Biochemist: The starting design is a 73-residue minibinder: SKEAERILRKALEAVRKGQEPLIVRAYVEFVKQNYGIKPKEARKILREIIKEAEKRGLYELARHFKKILEESQ

Its target is stringent starvation protein B from Cytomitobacter, possibly just one domain of it: MQDYKKKLQEYLRLMVKDILRDITRSGLHGEQHFYIAFSTQHPNVLIPPEFKEKYPTSMTIVLQNDFENLQVFHQGFSVDLSFSGIKNKVSIPFNALTYITDPSVNFSLEFSPDLEEIKTEDDCEIKDNLIYFPSKNPYSAS

Predicted structure:
Amino acid sequence: MQDYKKKLQEYLRLMVKDILRDITRSGLHGEQHFYIAFSTQHPNVLIPPEFKEKYPTSMTIVLQNDFENLQVFHQGFSVDLSFSGIKNKVSIPFNALTYITDPSVNFSLEFSPDLEEIKTEDDCEIKDNLIYFPSKNPYSAS
Amino acid sequence: SKEAERILRKALEAVRKGQEPLIVRAYVEFVKQNYGIKPKEARKILREIIKEAEKRGLYELARHFKKILEESQ
């Protein structure tokens, strides 16, 4: 029976994936906006290293007016956000999520993050039409 | 900052309306993360949010916000 809670979490993460896919296709509607929190300790989270230092356990982002290039992958998503006027790409596995809310419709979901490293294209056999979460860290080359 | 105050007032409205406690938490956490809770007006609004949360029996949420207030002194 412990498997029911784990399976529910899996389906709720798929719901988040579908919500984000709808946003990539149609944009946000009305007053819709999302507060998305995630564990910065997840090994596949890709954010600027100064943010990992400043936010060593968790970080919250907002999808509202000032985001670009939202991309949805099998295991997570990436998006370009402004931080202090500078556009940065953030990549977040669905397993790293701690919560998502849309205050406009009193919607919230809470998650227990799964910090196990996910497989990437470099680590997996390629399968038809499967898009893997990015494995390369754009911030590690410097 | 005016943006921090605006978001905190949305949190206050959310708790007064009986919205999901996680929404109230998300607003306050975002303000703490991006602006801090140091200016007098921001701290005043957070104290109002705490009072409203306590009135509605949201004691864990209120305790969490009290900790934020203490850490931001």
């Amino acid at each position: 029976m412990q498997d029911y809670k784990k399976k529910l979490q899996e389906y709720l993460r798929l719901m988040v994936k579908d919500i984000l896919r709808d946003i990539t296709r149609s944009g946000l509607h009305g007053e819709q906006h999302f507060y998305i929190a995630f564990s910065t300790q997840h090994p596949n989270v890709l954010i600027p290293p100064e943010f990992k230092e400043k936010y060593p356990t968790s970080m919250t982002i907002v999808l509202q007016n000032d985001f670009e290039n939202l991309q949805v992958f099998h295991q997570g998503f990436s998006v370009d956000l402004s931080f202090s006027g500078i556009k940065n790409k953030v990549s977040i596995p669905f397993n790293a999520l701690t919560y998502i809310t849309d205050p406009s419709v009193n919607f919230s979901l809470e998650f227990s993050p799964d910090l196990e490293e996910i497989k990437t294209e470099d680590d997996c056999e390629i399968k038809d039409n499967l898009i893997y979460f990015p494995s390369k860290n754009p911030y590690s080359a410097s | 900052s005016k943006e921090a105050e605006r978001i905190l007032r949305k949190a206050l409205e959310a708790v007064r309306k009986g919205q999901e406690p996680l929404i109230v938490r998300a607003y306050v956490e975002f303000v703490k993360q991006n602006y801090g809770i140091k200016p007098k007006e921001a701290r005043k609004i957070l104290r109002e949010i705490i009072k409203e949360a306590e009135k509605r029996g949201l004691y864990e949420l209120a305790r969490h916000f009290k900790k934020i207030l203490e850490e931001s002194q």

How does the binder sit?

Structural biologist: Its second helix lies across the target's strands, against Tyr35, Thr60, Val62, Tyr99 and Thr101, and reaches loop residues Tyr55 and Pro103. The binder loop just before that helix meets the target's Asn106. Residues we mention up to Asn34 are the binder's, and those from Tyr35 onward are the target's. All structures and binding outcomes here are computed, not measured.

Biochemist: The first trial is Ala26Ser, in the second helix, where alanine rests against Tyr35 and Tyr99. Would you expect it to loosen the binder's hold?

Structural biologist: No, the predicted hold tightens. Serine keeps both contacts and hydrogen bonds to Thr101, so a small hydroxyl seems to fit here. This becomes the parent, the best design so far, on which later edits are made.

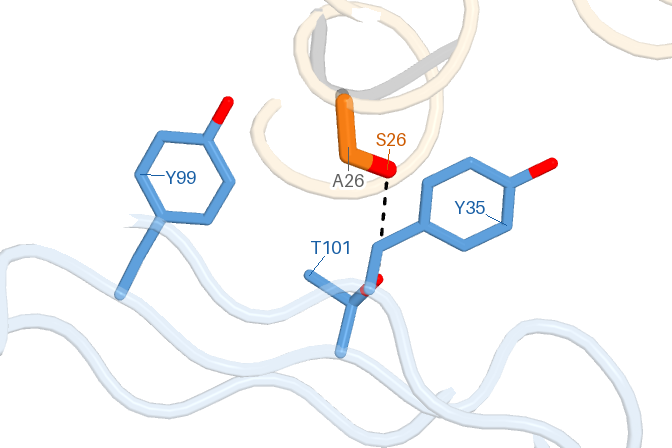
Ala26Ser beside Tyr35, Tyr99 and Thr101, with the old side chain gray, the new one orange and target residues blue. Each close-up shows one of several predicted models, with close polar atoms joined by dashes; some don't hold up in repeat predictions, and the text doesn't count them.

Biochemist: Leu22, early in that helix, lies against Tyr99, Ser108 and Glu110. Can Leu22Arg out-bind the parent?

Structural biologist: No, it falls far short in the prediction. Arginine keeps those neighbors, reaches Thr101 and forms a salt bridge with Glu110, while Glu29 hydrogen bonds to Tyr99. The contacts don't explain the loss, though partly burying a charge may be costly.

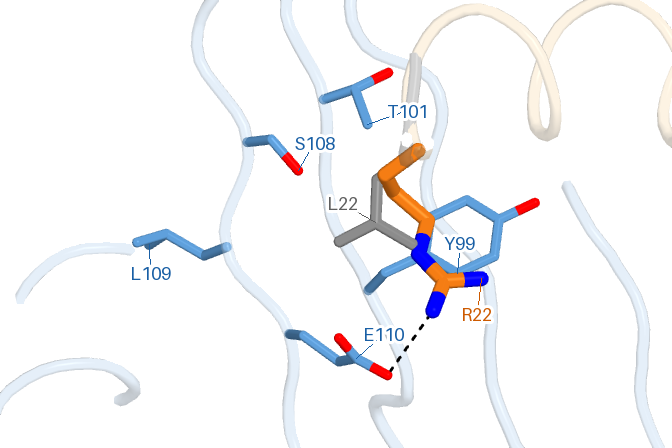
Leu22Arg with Tyr99, Thr101, Ser108 and Glu110.

Biochemist: Next come Gln19Met, Glu20Ala and Gln33Tyr. In the loop, Gln19 hydrogen bonds to Pro103's backbone and touches Asn106, while Glu20 touches Asn106 and Ser108. Gln33 meets Tyr55, Met59 and Thr60. Could these cost some grip?

Structural biologist: Yes, the modelled grip loosens. Tyr33 gains a hydrogen bond to Ser58, but those to the Pro103 and Thr60 backbones vanish, as does the packing at position 20. Any of these losses could matter.

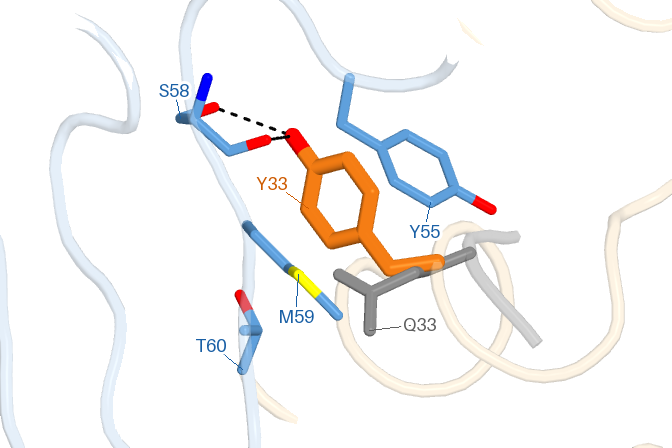
Gln33Tyr with Tyr55, Ser58, Met59 and Thr60.

Biochemist: Ser26 sits among Tyr35, Tyr99 and Thr101, and Phe30, a turn along, touches Tyr35 and Val62. Your verdict on Ser26Phe with Phe30Trp: help, hindrance or neither?

Structural biologist: A large predicted hindrance. The variant finds no reliable position on the target. Enlarging both side chains probably leaves the helix unable to lie close.

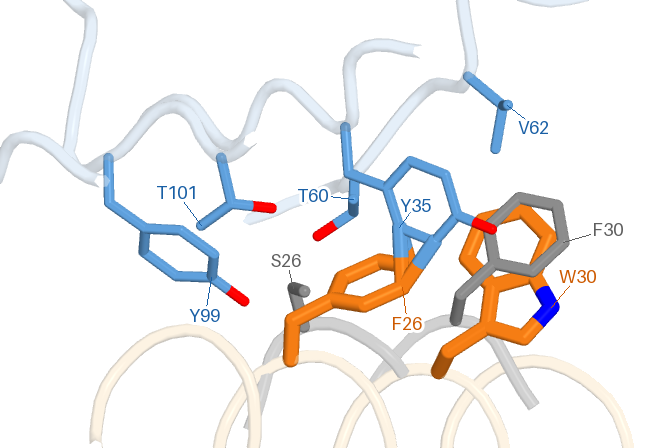
Ser26Phe and Phe30Trp with Tyr35, Val62, Tyr99 and Thr101.

Biochemist: Ile23 nestles against Thr101, Pro103 and Asn106. Can Ile23Val be regarded as beneficial?

Structural biologist: No, it is computed to be inconsequential. Valine reaches the same residues, so a shorter branched side chain apparently suffices. The parent keeps isoleucine.

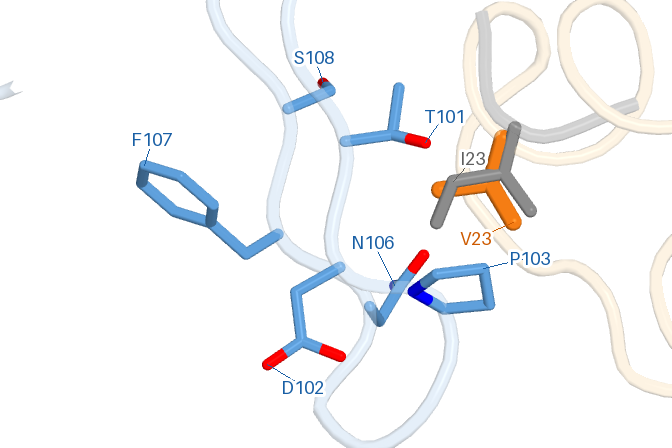
Ile23Val with Thr101, Pro103 and Asn106.

Biochemist: Would you expect Glu20Gly with Leu22Ser to loosen the hold? The old residues cover Asn106, Ser108, Tyr99 and Glu110.

Structural biologist: Yes, the predicted hold loosens greatly. Gly20 retains only a backbone hydrogen bond to Asn106. Ser22 hydrogen bonds to Glu110 but leaves Tyr99 and Ser108. Lost packing is a likely cause, and glycine may also slacken the loop.

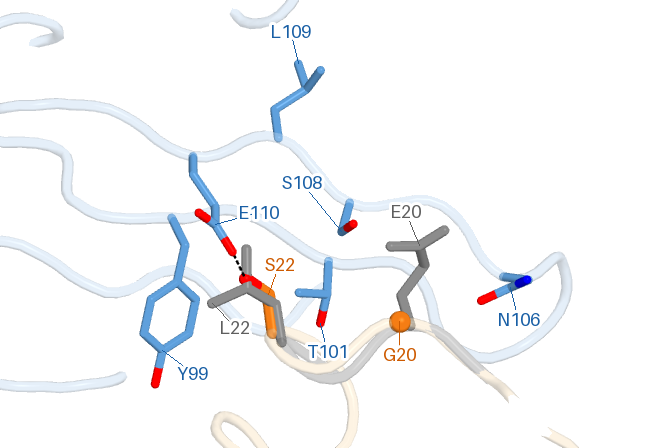
Glu20Gly and Leu22Ser with Tyr99, Asn106, Ser108 and Glu110.

Biochemist: Glu29 only grazes Thr60 and Tyr99, while Phe30 contacts Tyr35 and Val62. Can Glu29Asp with Phe30Ala out-bind the parent?

Structural biologist: Yes, it is predicted to, and becomes the parent. Asp29 hydrogen bonds to Tyr99, Ala30 touches just Tyr35, and Ser26 now packs against Thr101. Shorter side chains may let the helix settle, though neither edit can be credited separately.

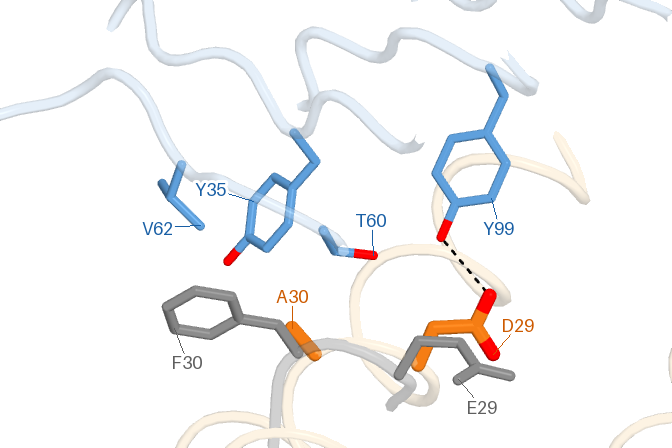
Glu29Asp and Phe30Ala with Tyr35, Thr60, Val62 and Tyr99.

Biochemist: Arg25 leans on Tyr99, beside Ser26 and its bond to Thr101. Could Arg25Tyr with Ser26His cost some grip?

Structural biologist: Yes, a great deal in the model, which cannot place this variant confidently. A ring at position 26 again suggests crowding, but Tyr25 could share the blame.

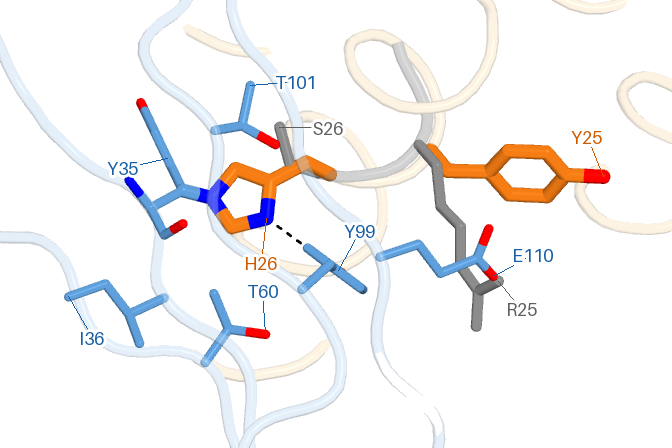
Arg25Tyr and Ser26His with Tyr35, Tyr99 and Thr101.

Biochemist: What is your verdict on Ser26Ala alone, removing the hydroxyl that meets Thr101?

Structural biologist: Neither help nor hindrance, by prediction. Alanine loses Thr101 but still fits against both tyrosines. Despite the first trial, that hydrogen bond looks dispensable in this parent. Serine stays.

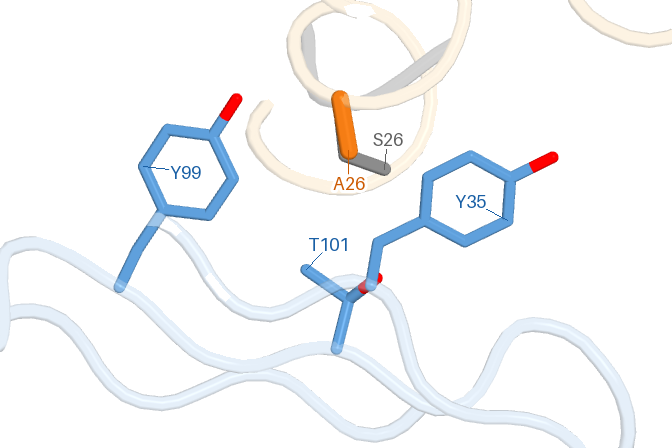
Ser26Ala with Tyr35, Tyr99 and Thr101.

Biochemist: Asp29 hydrogen bonds to Tyr99. Is Asp29Ser beneficial?

Structural biologist: No, it is predicted to be detrimental. Serine makes that bond too, but Arg25 slips off Tyr99 and Ser26 stops packing against Thr101. Perhaps the acidic side chain helps position Arg25, one helical turn away.

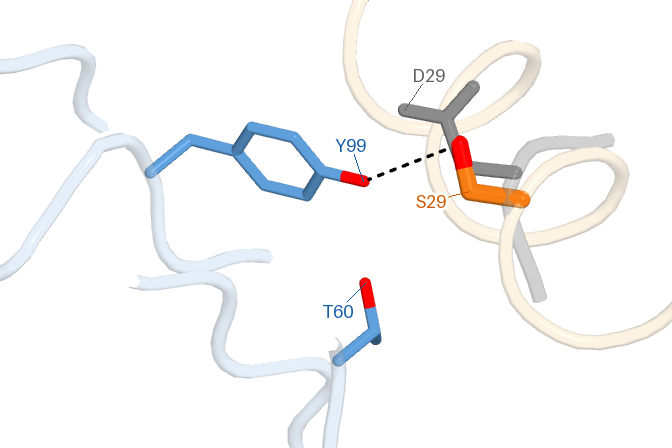
Asp29Ser with Thr60 and Tyr99.

Biochemist: Now Glu20Asn with Ser26Ala, where the old side chains touch Asn106 and Ser108, and the two tyrosines and Thr101. Would you expect a looser hold?

Structural biologist: Yes, a far looser one is predicted. Asn20 keeps the backbone bond and hydrogen bonds to Ser108, but no longer packs against either residue. Ala26 loses Thr101. Since Ser26Ala alone is neutral in this parent, Glu20Asn is the likely cause, perhaps through shorter reach or lost charge.

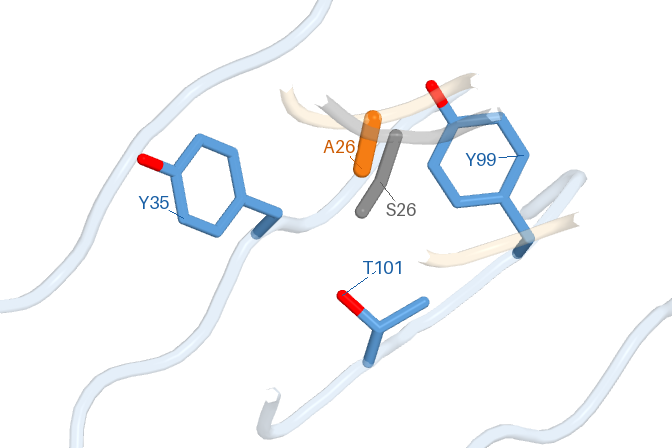
Ser26Ala beside Tyr35, Tyr99 and Thr101.

Biochemist: Ile7, in the first helix, has no lasting target contact. Gln19 meets Pro103 and Asn106, and Ala30 touches Tyr35. Can Ile7Leu, Gln19Met and Ala30Tyr together out-bind the parent?

Structural biologist: Yes, in the prediction they can, and all three carry forward. Tyr30 spans Tyr35 and Val62, Leu7 brushes Tyr35, and Glu20 gains a hydrogen bond to Ser108. Met19 touches only Asn106. Covering nonpolar Val62 plausibly helps, but no edit is isolated, and Met19 also appears in an earlier, poorer variant.

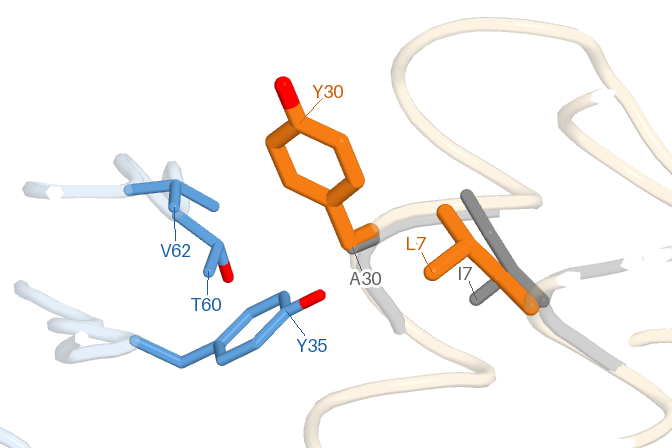
Ala30Tyr and Ile7Leu with Tyr35, Thr60 and Val62.

Biochemist: Leu22 still lies on Tyr99, Ser108 and Glu110, Ser26 bonds to Thr101, and Asn34 skims Tyr55. Could Leu22Ile, Ser26Ala and Asn34Glu cost some grip?

Structural biologist: No, the computed grip stays about as before, so the parent stands. Ile22 keeps leucine's contacts and adds Thr101, Ala26 loses its hydrogen bond, and Glu34 remains peripheral. Isoleucine probably fits because it resembles leucine in size and hydrophobicity.

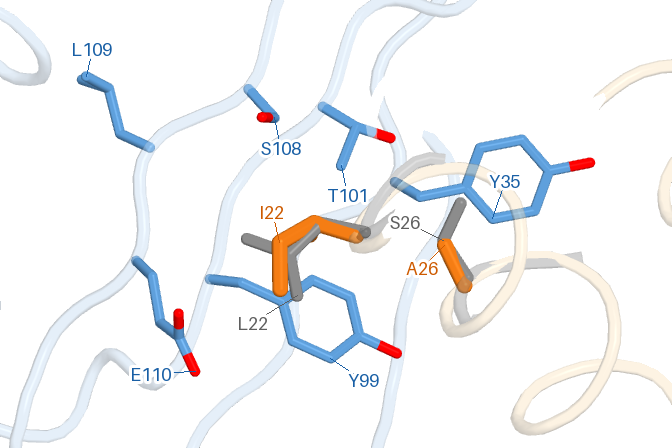
Leu22Ile and Ser26Ala with Tyr35, Tyr99, Thr101, Ser108 and Glu110.

Biochemist: And your verdict on Glu20Asn, Leu22Tyr and Arg25Ser? Glu20 bonds to Asn106 and Ser108, Leu22 spans Tyr99, Ser108 and Glu110, and Arg25 leans on Tyr99.

Structural biologist: A large hindrance, as modelled. Asn20 loses the Ser108 bond and the packing on Asn106, and Tyr22 leaves Ser108. Ser25 hardly reaches Tyr99, and Ser26 loses it too. The damage seems spread along the interface.

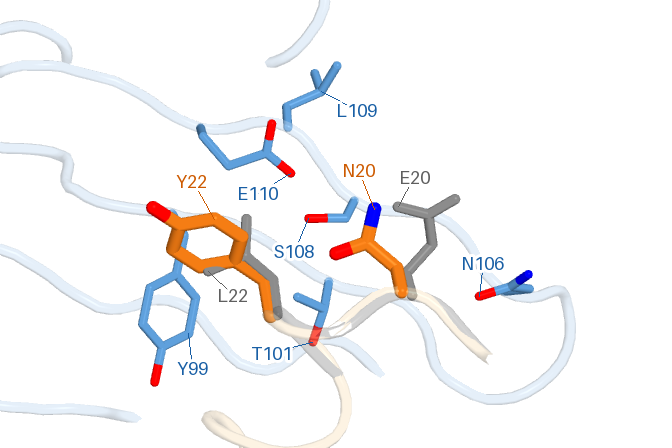
Glu20Asn and Leu22Tyr with Tyr99, Asn106, Ser108 and Glu110.

Biochemist: Ser26 bonds to Thr101 in this Tyr30 parent as well. Can Ser26Ala alone be called beneficial here?

Structural biologist: No, its predicted effect is negligible, and serine stays. Alanine again touches Tyr35 and Tyr99, suggesting that small size matters more than the hydroxyl.

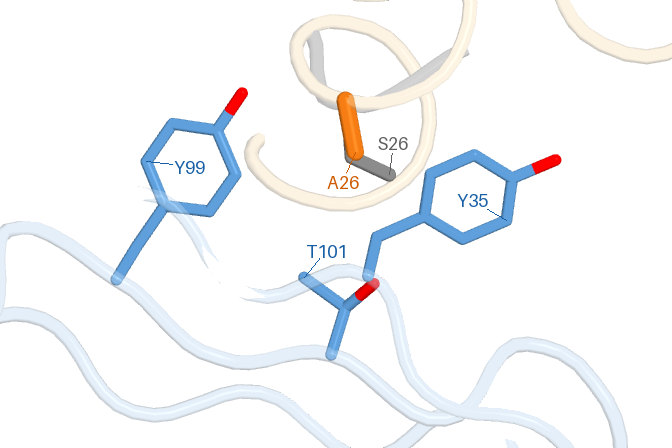
Ser26Ala among Tyr35, Tyr99 and Thr101.

Biochemist: Ile23, Tyr27 and Tyr30 line one helical face, covering Thr101, Pro103, Asn106, Tyr35 and Val62. Would you expect Ile23Glu, Tyr27Asn and Tyr30Asp to loosen the hold?

Structural biologist: Yes, severely, in the prediction, and no dependable bound arrangement emerges. Polar and charged groups probably pay too much to shed water against this largely nonpolar patch.

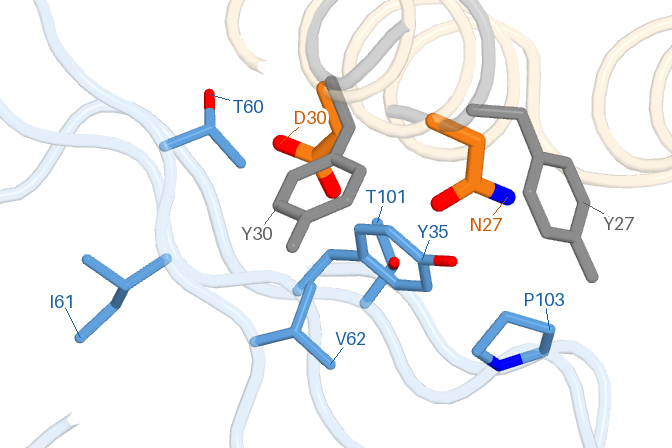
Tyr27Asn and Tyr30Asp, laid onto the parent's pose, with Tyr35, Val62 and Pro103.

Biochemist: With Leu22 on Tyr99, Ser108 and Glu110, and Tyr30 on Tyr35 and Val62, can Leu22Tyr plus Tyr30Ile out-bind the parent?

Structural biologist: No, it is predicted to fall far short, with no trustworthy placement to inspect. Tyrosine may be too bulky at 22, where it features in another large loss, but Ile30 could contribute.

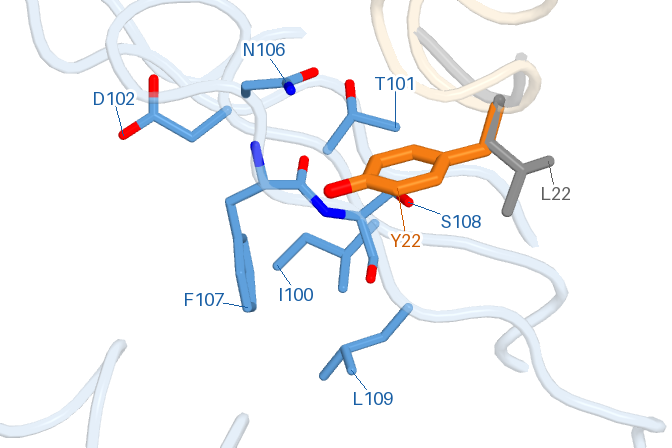
Leu22Tyr, laid onto the parent's pose, with Thr101, Asn106 and Ser108.

Biochemist: Could Ile23Val cost this parent some grip, given isoleucine's contacts with Thr101, Pro103 and Asn106?

Structural biologist: No, the modelled grip is essentially unchanged. Valine again preserves those contacts, which probably explains the tie. Glu20 loses Ser108 and Ser26 gains packing against Thr101, with little net effect. Isoleucine stays.

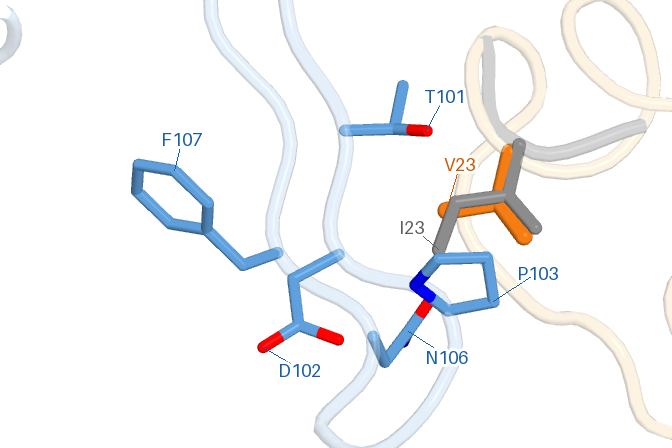
Ile23Val with Thr101, Pro103, Asn106 and Phe107.

Biochemist: Which design is best overall?

Structural biologist: The one carrying Ile7Leu, Gln19Met, Ala26Ser, Glu29Asp and, by way of alanine, Phe30Tyr. It is predicted to bind far better than the start, with a confidently modelled interface.

Its sequence is: SKEAERLLRKALEAVRKGMEPLIVRSYVDYVKQNYGIKPKEARKILREIIKEAEKRGLYELARHFKKILEESQ

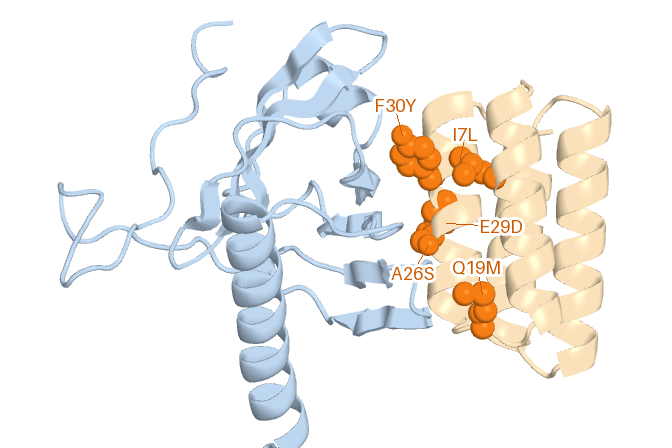
The final complex, target pale blue and binder pale orange, with side chains that differ from the start as orange spheres.

Biochemist: So what does this target want from a binder?

Structural biologist: The predictions favor a close-lying helix with medium aliphatic side chains at 22 and 23: leucine or isoleucine against Tyr99 and Ser108, and isoleucine or valine against Thr101 and Pro103. They favor a small residue at 26, serine or alanine, against Tyr35 and Tyr99. Tyr27 and Tyr30 cover Tyr35, Pro103 and Val62, though alanine at 30 also works in one improved design.

Around that core, they favor Glu20 at Asn106 and Ser108, and Arg25 with Asp29 at Tyr99. Gln33 bonds to Tyr55 and Thr60, but its contribution is never isolated.

They disfavor arginine at 22 and serine at 29. Mostly from combined edits, they also argue against shortening Glu20, serine or tyrosine at 22, rings at 26, and making 23, 27 and 30 small or charged polar residues together. An added salt bridge or hydrogen bond is no guarantee of better predicted binding, especially when packing is lost.